# Reshaping a two-helix minibinder against Ivy

The starting design is a 78-residue minibinder that lays two helices across Ivy, the inhibitor of vertebrate lysozyme from Gammaproteobacteria.

Target sequence: MRILLFLFVVSSLPISAKTFEIRGFKNASQLIWDDNFKLHINEFFGSKSKQYFWANEKISDQVKAGFSGAPDQVKALGSNAYIVSACRHQSCDEKSAYITNGDLELFAIIAYHCENNSGEIEFCSDGQLVIFYKNVSAKDLLSNHLINWKDDHAPKAAVVFENIN

Starting sequence: HRILRRILQRIDAILLRIRRRIRRRIIELQEQRRRNAENGSGLSEEEREELRRRIRRAFRLYSALDRISYRIYKILQQ

The predicted pose of the binder on its target:
Amino acid sequence: MRILLFLFVVSSLPISAKTFEIRGFKNASQLIWDDNFKLHINEFFGSKSKQYFWANEKISDQVKAGFSGAPDQVKALGSNAYIVSACRHQSCDEKSAYITNGDLELFAIIAYHCENNSGEIEFCSDGQLVIFYKNVSAKDLLSNHLINWKDDHAPKAAVVFENIN
Amino acid sequence: HRILRRILQRIDAILLRIRRRIRRRIIELQEQRRRNAENGSGLSEEEREELRRRIRRAFRLYSALDRISYRIYKILQQ
């Protein structure tokens, strides 16, 4: 009967992504200096690579770059949702954001690097909002807040969703 | 140290000027590609592919300098 103790494999349980508590922070500068927030970015994206700002780089490093420049204040959005954002050094039109309601979360970037019809990366004058999600419920419930955030910064940007699982 | 910081800040400023020149050139080449596609011009497939290659090479250089600038910035924040 000792074999039955090895049947507690959690593969059948839903895996909830933990969220990062941002309510106690004033702005994105405090967050990006917090080692636990940087670790959370790493955990969210893993080792996945895709070109947004840079080729052959982890998505996590590109998202961190968008948090490392001029910070925005942590902002309440209602329904227990909070957003924080910042921009890239010397390219402050390109930005990163994090949104959470305590249960669900999304990361996003605004990038002026877009994939064209031939699959090549080019500069795009309108930009794009890339919303990174692991949980379809987070995508469905929180994405409108990121679209509103995009409209404040890059109103012509197209919206792209990236499943980061 | 203060002297190293000033040197790195000056390097970063130089890299920014270079990147901005390269970005302008990429935008010009992208517009040339767009106009040639709309015009139905006599550009051969080889000429169109060469334009794409020039854009890719310029973009790789831009991205490399952008990454170096970010690394300098992270050092300056320590």
């Amino acid at each position: 009967m000792r074999i039955l103790l090895f049947l507690f494999v959690v593969s059948s349980l839903p895996i909830s992504a933990k969220t990062f508590e941002i309510r106690g922070f004033k702005n994105a500068s405090q967050l990006i200096w917090d080692d636990n927030f940087k670790l959370h970015i790493n955990e969210f994206f893993g080792s996945k690579s895709k070109q947004y700002f840079w080729a052959n780089e982890k998505i996590s490093d590109q998202v961190k770059a968008g948090f490392s420049g001029a910070p925005d204040q942590v902002k309440a959005l209602g329904s227990n949702a909070y957003i924080v954002s910042a921009c890239r050094h010397q390219s402050c039109d390109e930005k990163s954001a994090y949104i959470t309601n305590g249960d669900l979360e999304l990361f996003a970037i605004i990038a002026y690097h877009c994939e064209n019809n031939s699959g090549e990366i080019e500069f795009c004058s309108d930009g794009q909002l890339v919303i990174f999600y692991k949980n379809v419920s987070a995508k469905d419930l929180l994405s409108n807040h990121l679209i509103n955030w995009k409209d404040d910064h890059a109103p012509k940007a197209a919206v792209v969703f990236e499943n980061i699982n | 140290h203060r002297i190293l910081r000033r040197i790195l800040q000056r390097i970063d400023a130089i890299l920014l000027r270079i990147r901005r020149r390269i970005r302008r050139r990429i935008i010009e080449l992208q517009e040339q590609r767009r106009r040639n596609a709309e015009n139905g011009s006599g550009l051969s497939e080889e000429e169109r592919e060469e334009l794409r290659r020039r854009i890719r090479r310029a973009f790789r250089l831009y991205s490399a300098l952008d990454r170096i600038s970010y690394r300098i910035y992270k050092i300056l924040q320590q």

The binder's first helix runs from Ivy's His89 and Gln90 to its Phe123. The second returns past Ivy's Trp54 toward its Trp33. All structures and outcomes here are computed predictions, not laboratory measurements.

Each round is compared with the current lead, the best design so far, and replacements carry forward only where stated. Target residues are marked as Ivy's; the others are the binder's.

## Round 1: glutamate 50 to arginine, aspartate 66 to glutamate, tyrosine 73 to methionine

What do these second-helix replacements do?

Result: Predicted affinity decreases. The longer Glu66 keeps the salt bridge to Ivy's Arg88 but approaches its Glu94, suggesting repulsion. Met73 loses tyrosine's hydrogen bond to Ivy's Ser68 backbone. Position 50 lies outside the interface.

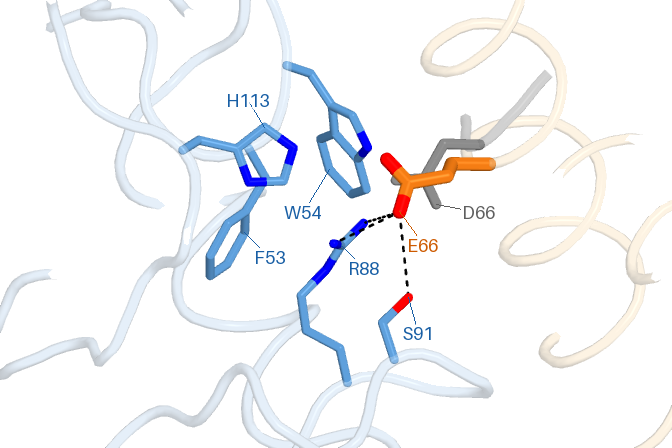
Aspartate 66 to glutamate near Ivy's Trp54 and Arg88, with the old side chain gray, the new orange and target residues blue. Here and below, any dashes link polar atoms that lie close in one sampled model; a bond that most other predictions lack is treated as absent in the text.

## Round 2: glutamine 30 to phenylalanine, tyrosine 73 to asparagine

What follows when one helix gains a ring and the other loses one?

Result: Predicted affinity decreases sharply. Both original residues hydrogen-bond to Ivy's backbone and may be anchors, but the variant cannot be placed reliably.

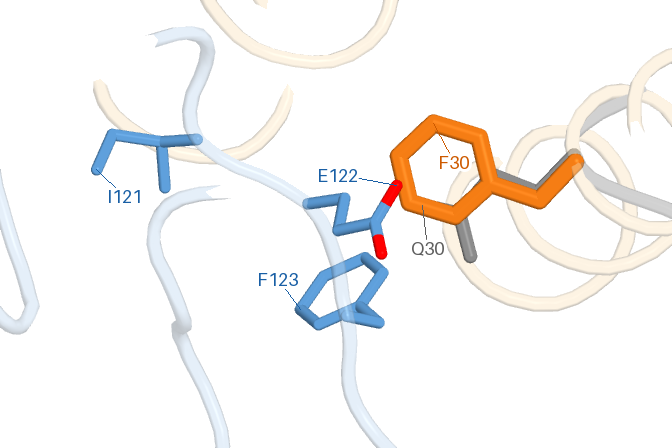
Glutamine 30 to phenylalanine, overlaid on the earlier pose beside Ivy's Glu122 and Phe123.

## Round 3: leucine 16 to alanine, arginine 23 to lysine

How do smaller first-helix side chains fare?

Result: Predicted affinity increases, and both replacements carry forward. Lys23 stays against Ivy's Phe123 and adds a salt bridge to its Asp93, a plausible contribution. Ala16 still meets Ivy's Gln90.

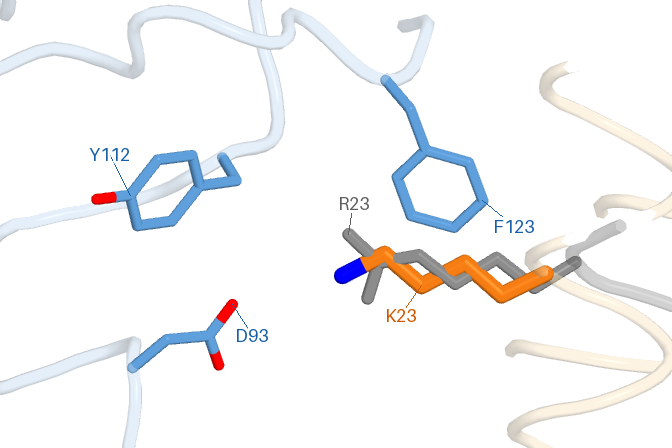
Arginine 23 to lysine beside Ivy's Asp93 and Phe123.

## Round 4: arginine 56 to glycine, tyrosine 62 to tryptophan, tyrosine 73 to leucine

How does the interface respond?

Result: There is a large decrease in predicted affinity. Gly56 gives up a salt bridge to Ivy's Glu120 and may loosen the helix. Trp62 adds contact with Ivy's His113, while Leu73 keeps tyrosine's partners.

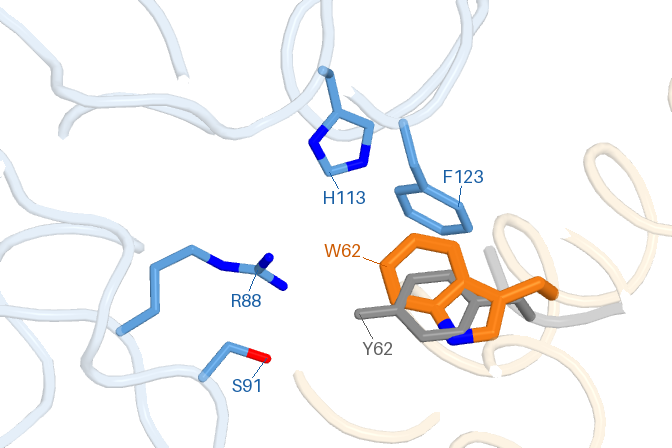
Tyrosine 62 to tryptophan near Ivy's His113 and Phe123.

## Round 5: arginine 33 to lysine, aspartate 66 to glutamine, glutamine 77 to isoleucine

What comes of these widely spaced replacements?

Result: Predicted affinity decreases greatly, and the binder shifts. Neutral Gln66 reduces the salt bridge with Ivy's Arg88 to a hydrogen bond. Lys33 and Ile77 lose hold of Ivy's Glu122 and Trp33, respectively.

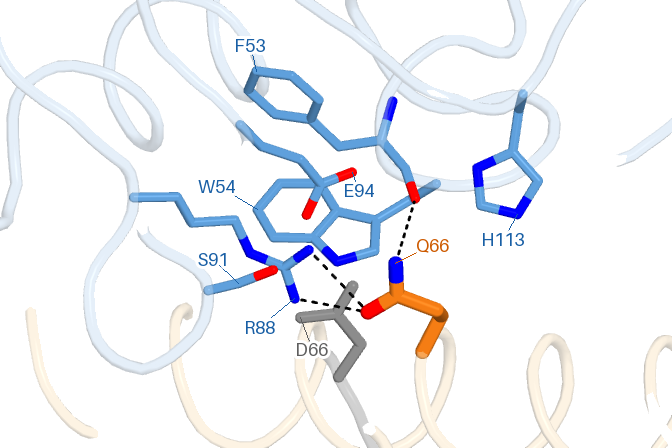
Aspartate 66 to glutamine beside Ivy's Trp54 and Arg88.

## Round 6: phenylalanine 59 to methionine, serine 63 to proline, tyrosine 70 to proline

How does the second helix take these?

Result: Predicted affinity decreases steeply, with no dependable placement. The original rings rest on Ivy's Phe123 and Trp54, and two prolines probably distort the helix spanning those sites.

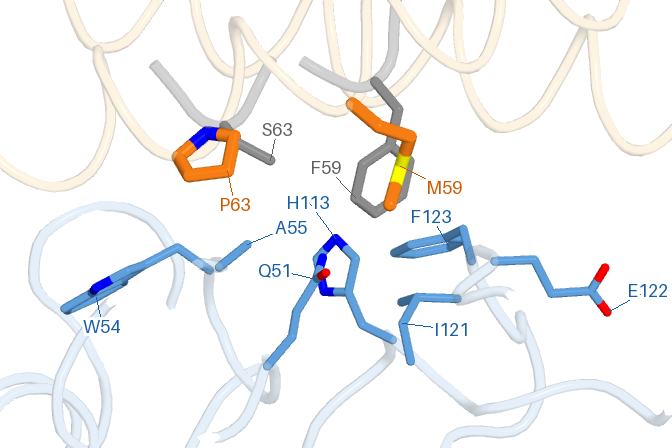
Phenylalanine 59 to methionine and serine 63 to proline, with Ivy's Trp54 and Phe123.

## Round 7: arginine 19 to leucine, arginine 33 to leucine, glutamine 77 to phenylalanine

What does a more hydrophobic surface do?

Result: Predicted affinity is essentially unchanged. Leu19 trades hydrogen bonds for packing against Ivy's Gln90, Leu33 drops the salt bridge to Ivy's Glu122, and Phe77 stays on Ivy's Trp33. Those arginines appear dispensable in this combination.

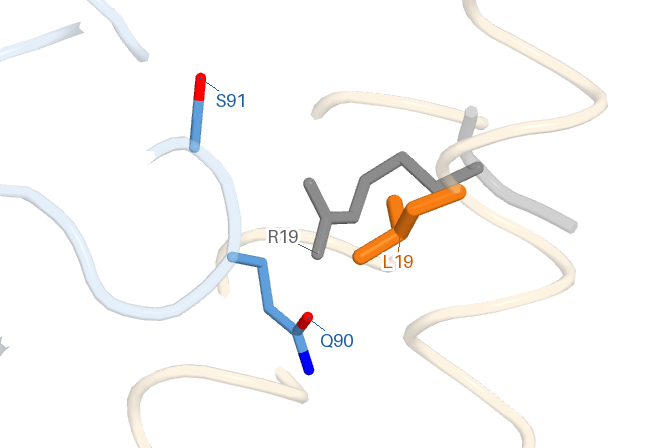
Arginine 19 to leucine beside Ivy's Gln90 and Ser91.

## Round 8: aspartate 12 to tyrosine, serine 69 to asparagine, glutamine 77 to tryptophan

How do bulkier side chains fare?

Result: Predicted affinity holds about level. Like aspartate, Tyr12 hydrogen-bonds to Ivy's His89 and Gln90. Asn69 remains peripheral and Trp77 still meets Ivy's Trp33, suggesting room for bulk here.

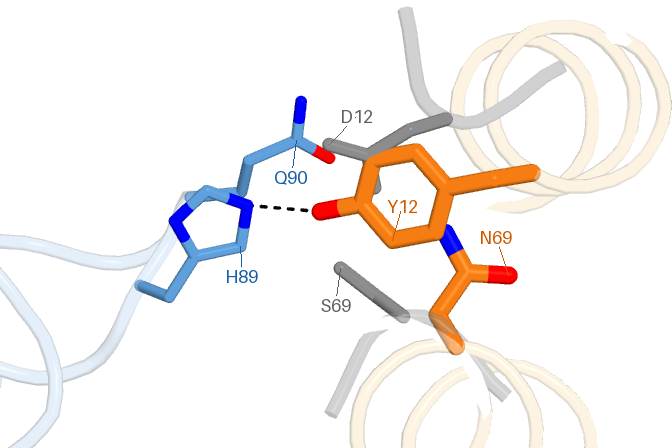
Aspartate 12 to tyrosine and serine 69 to asparagine near Ivy's His89 and Gln90.

## Round 9: arginine 20 to asparagine, glutamine 30 to lysine, arginine 67 to histidine

What does redistributing positive charge do?

Result: Predicted affinity decreases. His67 replaces the salt bridge to Ivy's Glu57 with a probably weaker hydrogen bond. Lys30 pairs with Ivy's Glu122, but Arg33 loses that pairing. Position 20 has little contact to lose.

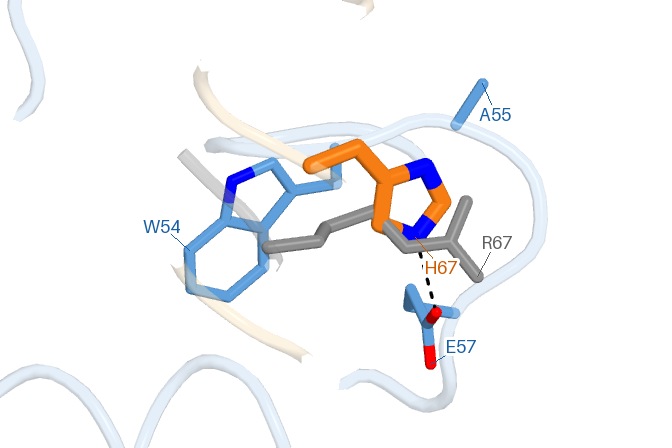
Arginine 67 to histidine beside Ivy's Trp54 and Glu57.

## Round 10: lysine 23 to leucine, glutamine 30 to asparagine, serine 63 to tryptophan

How does this trio compare?

Result: A large decrease in predicted affinity follows. Trp63 gains broad contact, including Ivy's Trp54 and Ile121. However, Leu23 cannot pair with Ivy's Asp93, and the shorter Asn30 misses Ivy's Phe123 backbone, losses that may outweigh the added packing.

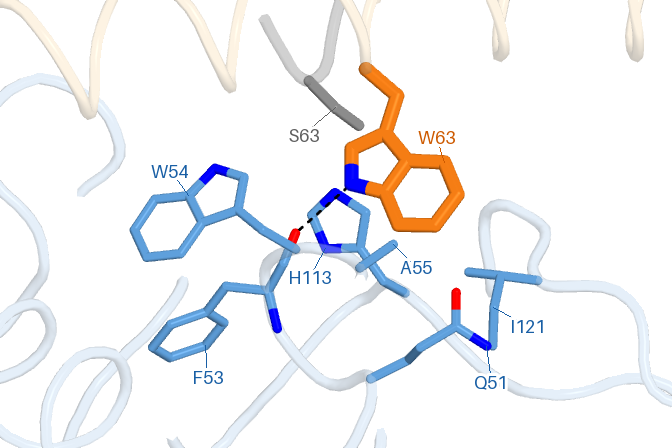
Serine 63 to tryptophan among Ivy's Phe53, Trp54 and Ile121.

## Round 11: isoleucine 26 to valine, phenylalanine 59 to methionine, glutamine 77 to leucine

What do these nonpolar replacements bring?

Result: Predicted affinity increases, and all three join the current lead. Val26 and Met59 stay on Ivy's Phe123, although methionine touches fewer neighbors. Leu77 may suit Ivy's Trp33 ring better than polar glutamine. Elsewhere, Arg71 gains a salt bridge and Lys23 loses one, so no single cause stands out.

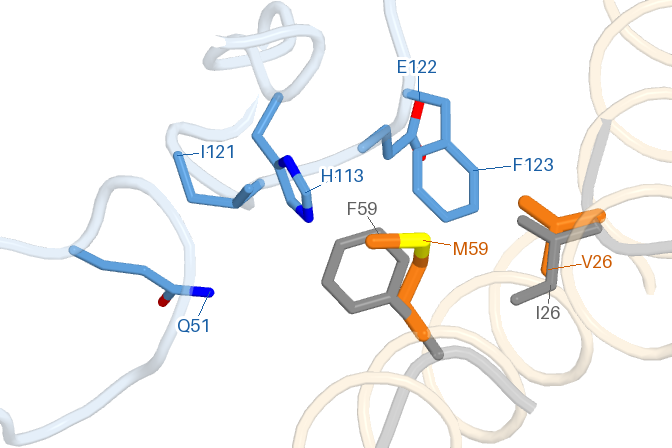
Phenylalanine 59 to methionine and isoleucine 26 to valine around Ivy's Glu122 and Phe123.

## Round 12: arginine 19 to lysine, arginine 53 to glutamine, serine 63 to glutamine

What do these polar replacements bring?

Result: The design shows an increase in predicted affinity and becomes the current lead. Two glancing contacts firm up, which may explain it: Lys19 hydrogen-bonds to Ivy's Gln90, and the longer Gln63 reaches Ivy's Ile121. Position 53 stays clear of the target.

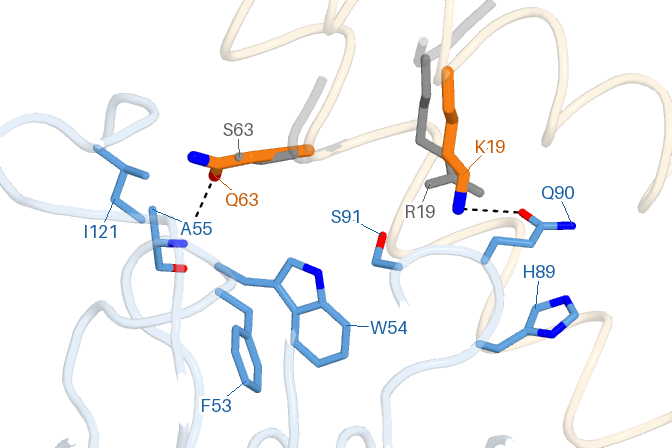
Serine 63 to glutamine and arginine 19 to lysine, with Ivy's Ile121 and Gln90.

## Round 13: leucine 15 to glutamine, tyrosine 70 to histidine

How does this pair fare?

Result: Predicted affinity decreases sharply. The smaller His70 ring keeps Ivy's Trp54 but loses its Ala65, perhaps leaving that patch underfilled. Gln15 remains marginal, though nearby Asp12 and Lys19 lose hydrogen bonds to Ivy's Gln90.

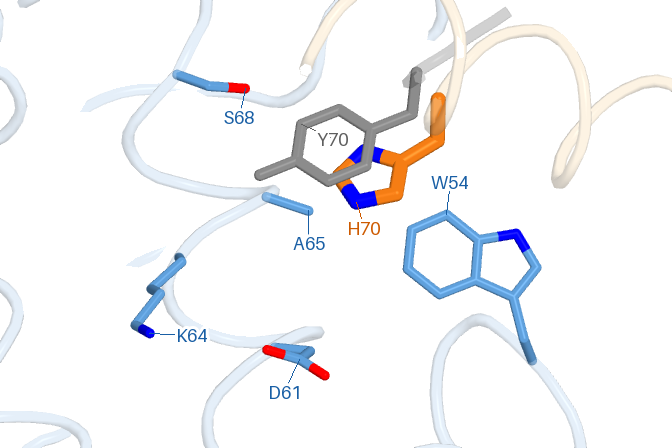
Tyrosine 70 to histidine near Ivy's Trp54 and Ala65.

## Round 14: tyrosine 62 to leucine, aspartate 66 to proline

What happens with replacements one helical turn apart?

Result: Predicted affinity decreases greatly, and the binder's position becomes uncertain. Proline cannot reproduce aspartate's bonds to Ivy's Trp54 and Arg88 and may kink the helix. Leucine removes a ring that lies against Ivy's Phe123.

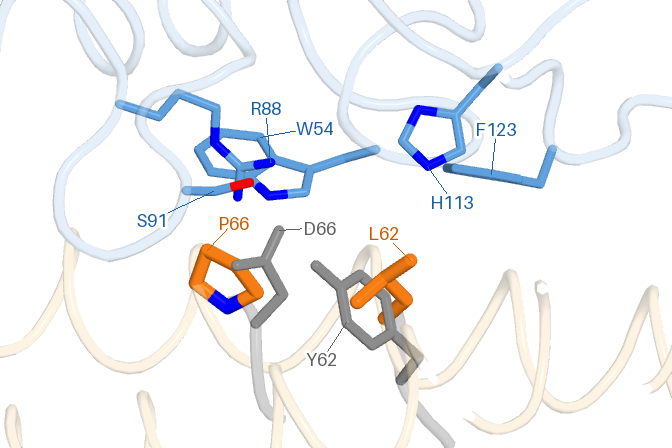
Aspartate 66 to proline and tyrosine 62 to leucine, with Ivy's Arg88 and Phe123.

## Round 15: aspartate 66 to glutamine, tyrosine 70 to glutamine, leucine 77 to tyrosine

What is their combined effect?

Result: The decrease in predicted affinity is large. No trustworthy arrangement emerges, so the new contacts are unknown. Removing both the charge facing Ivy's Arg88 and the ring on its Trp54 is a plausible cause.

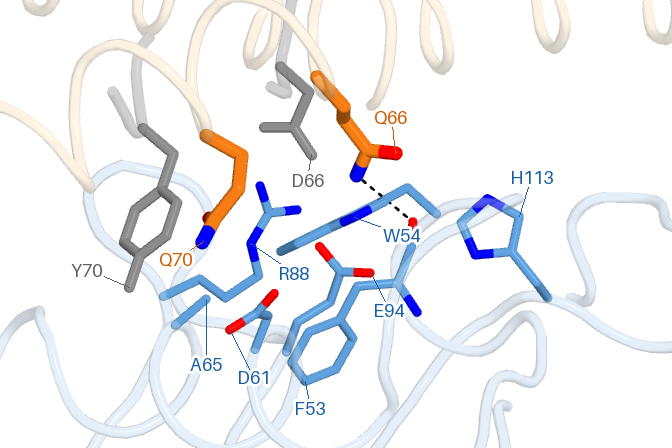
Tyrosine 70 to glutamine and aspartate 66 to glutamine, with Ivy's Trp54 and Arg88.

## Round 16: tyrosine 62 to aspartate, tyrosine 70 to phenylalanine, tyrosine 73 to serine

What follows from replacing three tyrosines?

Result: Predicted affinity decreases. Phe70 keeps tyrosine's packing and extends it. The cost more likely comes from Asp62, which only grazes Ivy's Phe123, and Ser73, which no longer reaches Ivy's Ser68.

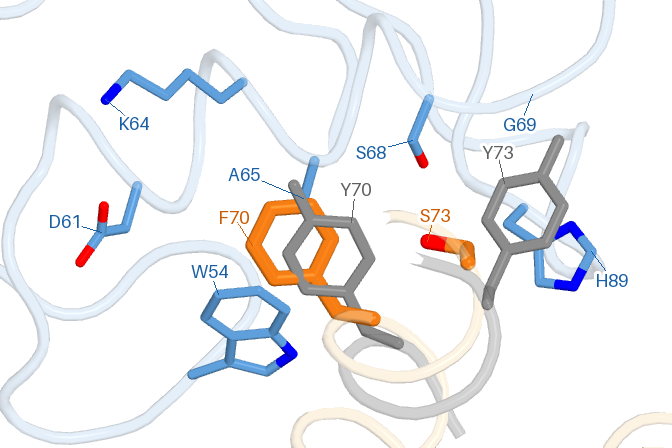
Tyrosine 70 to phenylalanine and tyrosine 73 to serine near Ivy's Trp54, Ser68 and His89.

## Round 17: lysine 19 to glutamine, arginine 67 to phenylalanine

What does removing two positive charges do?

Result: It decreases predicted affinity. Gln19 lets go of Ivy's Gln90. Phe67 preserves packing but cannot form a salt bridge with Ivy's Glu57, again suggesting that charge matters there.

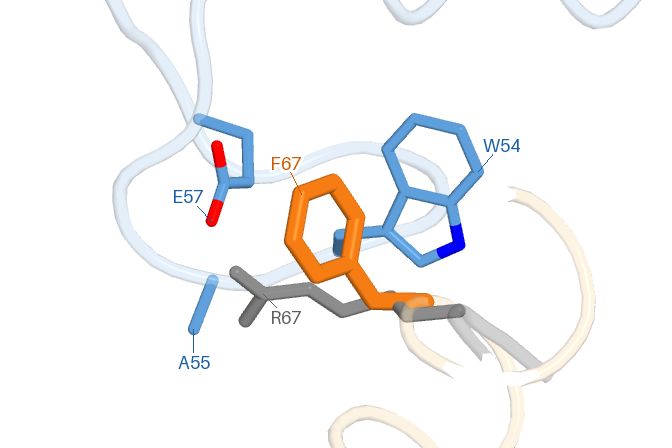
Arginine 67 to phenylalanine beside Ivy's Trp54 and Glu57.

## Round 18: aspartate 12 to tyrosine, isoleucine 55 to serine, tyrosine 62 to tryptophan

How does this combination compare?

Result: Predicted affinity decreases. Here Tyr12 lacks aspartate's side-chain hydrogen bonds to Ivy's His89 and Gln90, and Ser55 loses contact with Ivy's Glu122. Trp62 reaches Ivy's His113, apparently without compensating.

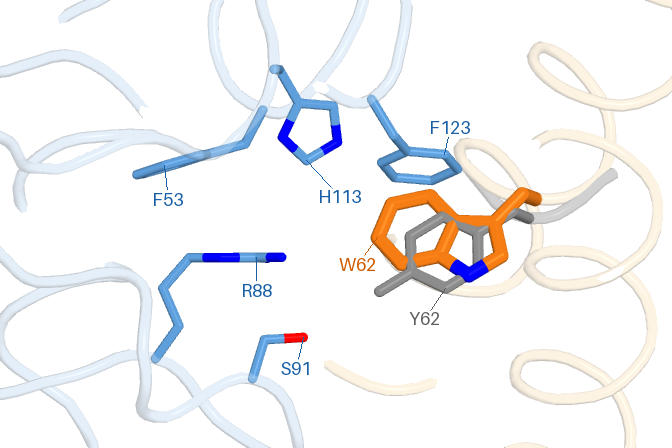
Tyrosine 62 to tryptophan beside Ivy's His113 and Phe123.

## What Ivy wants from a binder

The best design comes from round 12 and includes the replacements of rounds 3 and 11. Its predicted affinity is far above the starting design's, and its interface is modelled with confidence.

Final sequence: HRILRRILQRIDAILARIKRRIKRRVIELQEQRRRNAENGSGLSEEEREELRQRIRRAMRLYQALDRISYRIYKILLQ

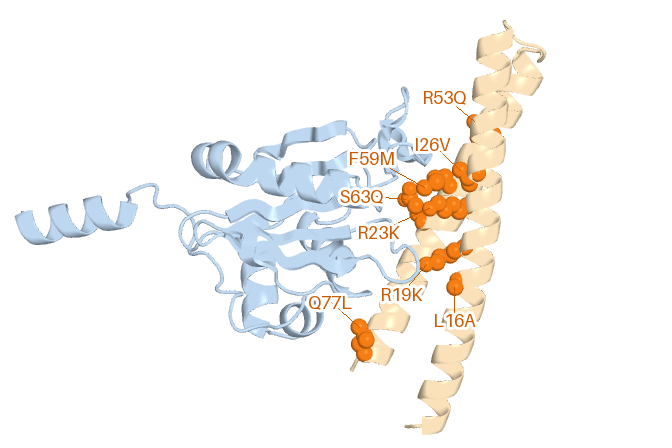
The final complex, with Ivy pale blue, the binder pale orange and side chains that differ from the start as orange spheres.

Because replacements come in groups, individual preferences are inferred. The predictions favor a second helix carrying Asp66 opposite Ivy's Arg88, Arg67 opposite its Glu57 and Arg56 opposite its Glu120. They also favor tyrosines at binder positions 62, 70 and 73, against Ivy's Phe123, Trp54 and Ser68, respectively.

Moderately sized nonpolar side chains appear sufficient elsewhere: Val26 and Met59 on Ivy's Phe123, and Leu77 on its Trp33. Gln63 supplies the reach to Ivy's Ile121. On the first helix, the predictions favor hydrogen bonding from Asp12 and Lys19 to Ivy's Gln90 and from Gln30 to Ivy's Phe123 backbone, along with Lys23, which pairs with Ivy's Asp93 again in the final model.

They disfavor prolines in the second helix, neutralizing binder positions 66 or 67, and exchanging interface tyrosines for smaller polar residues.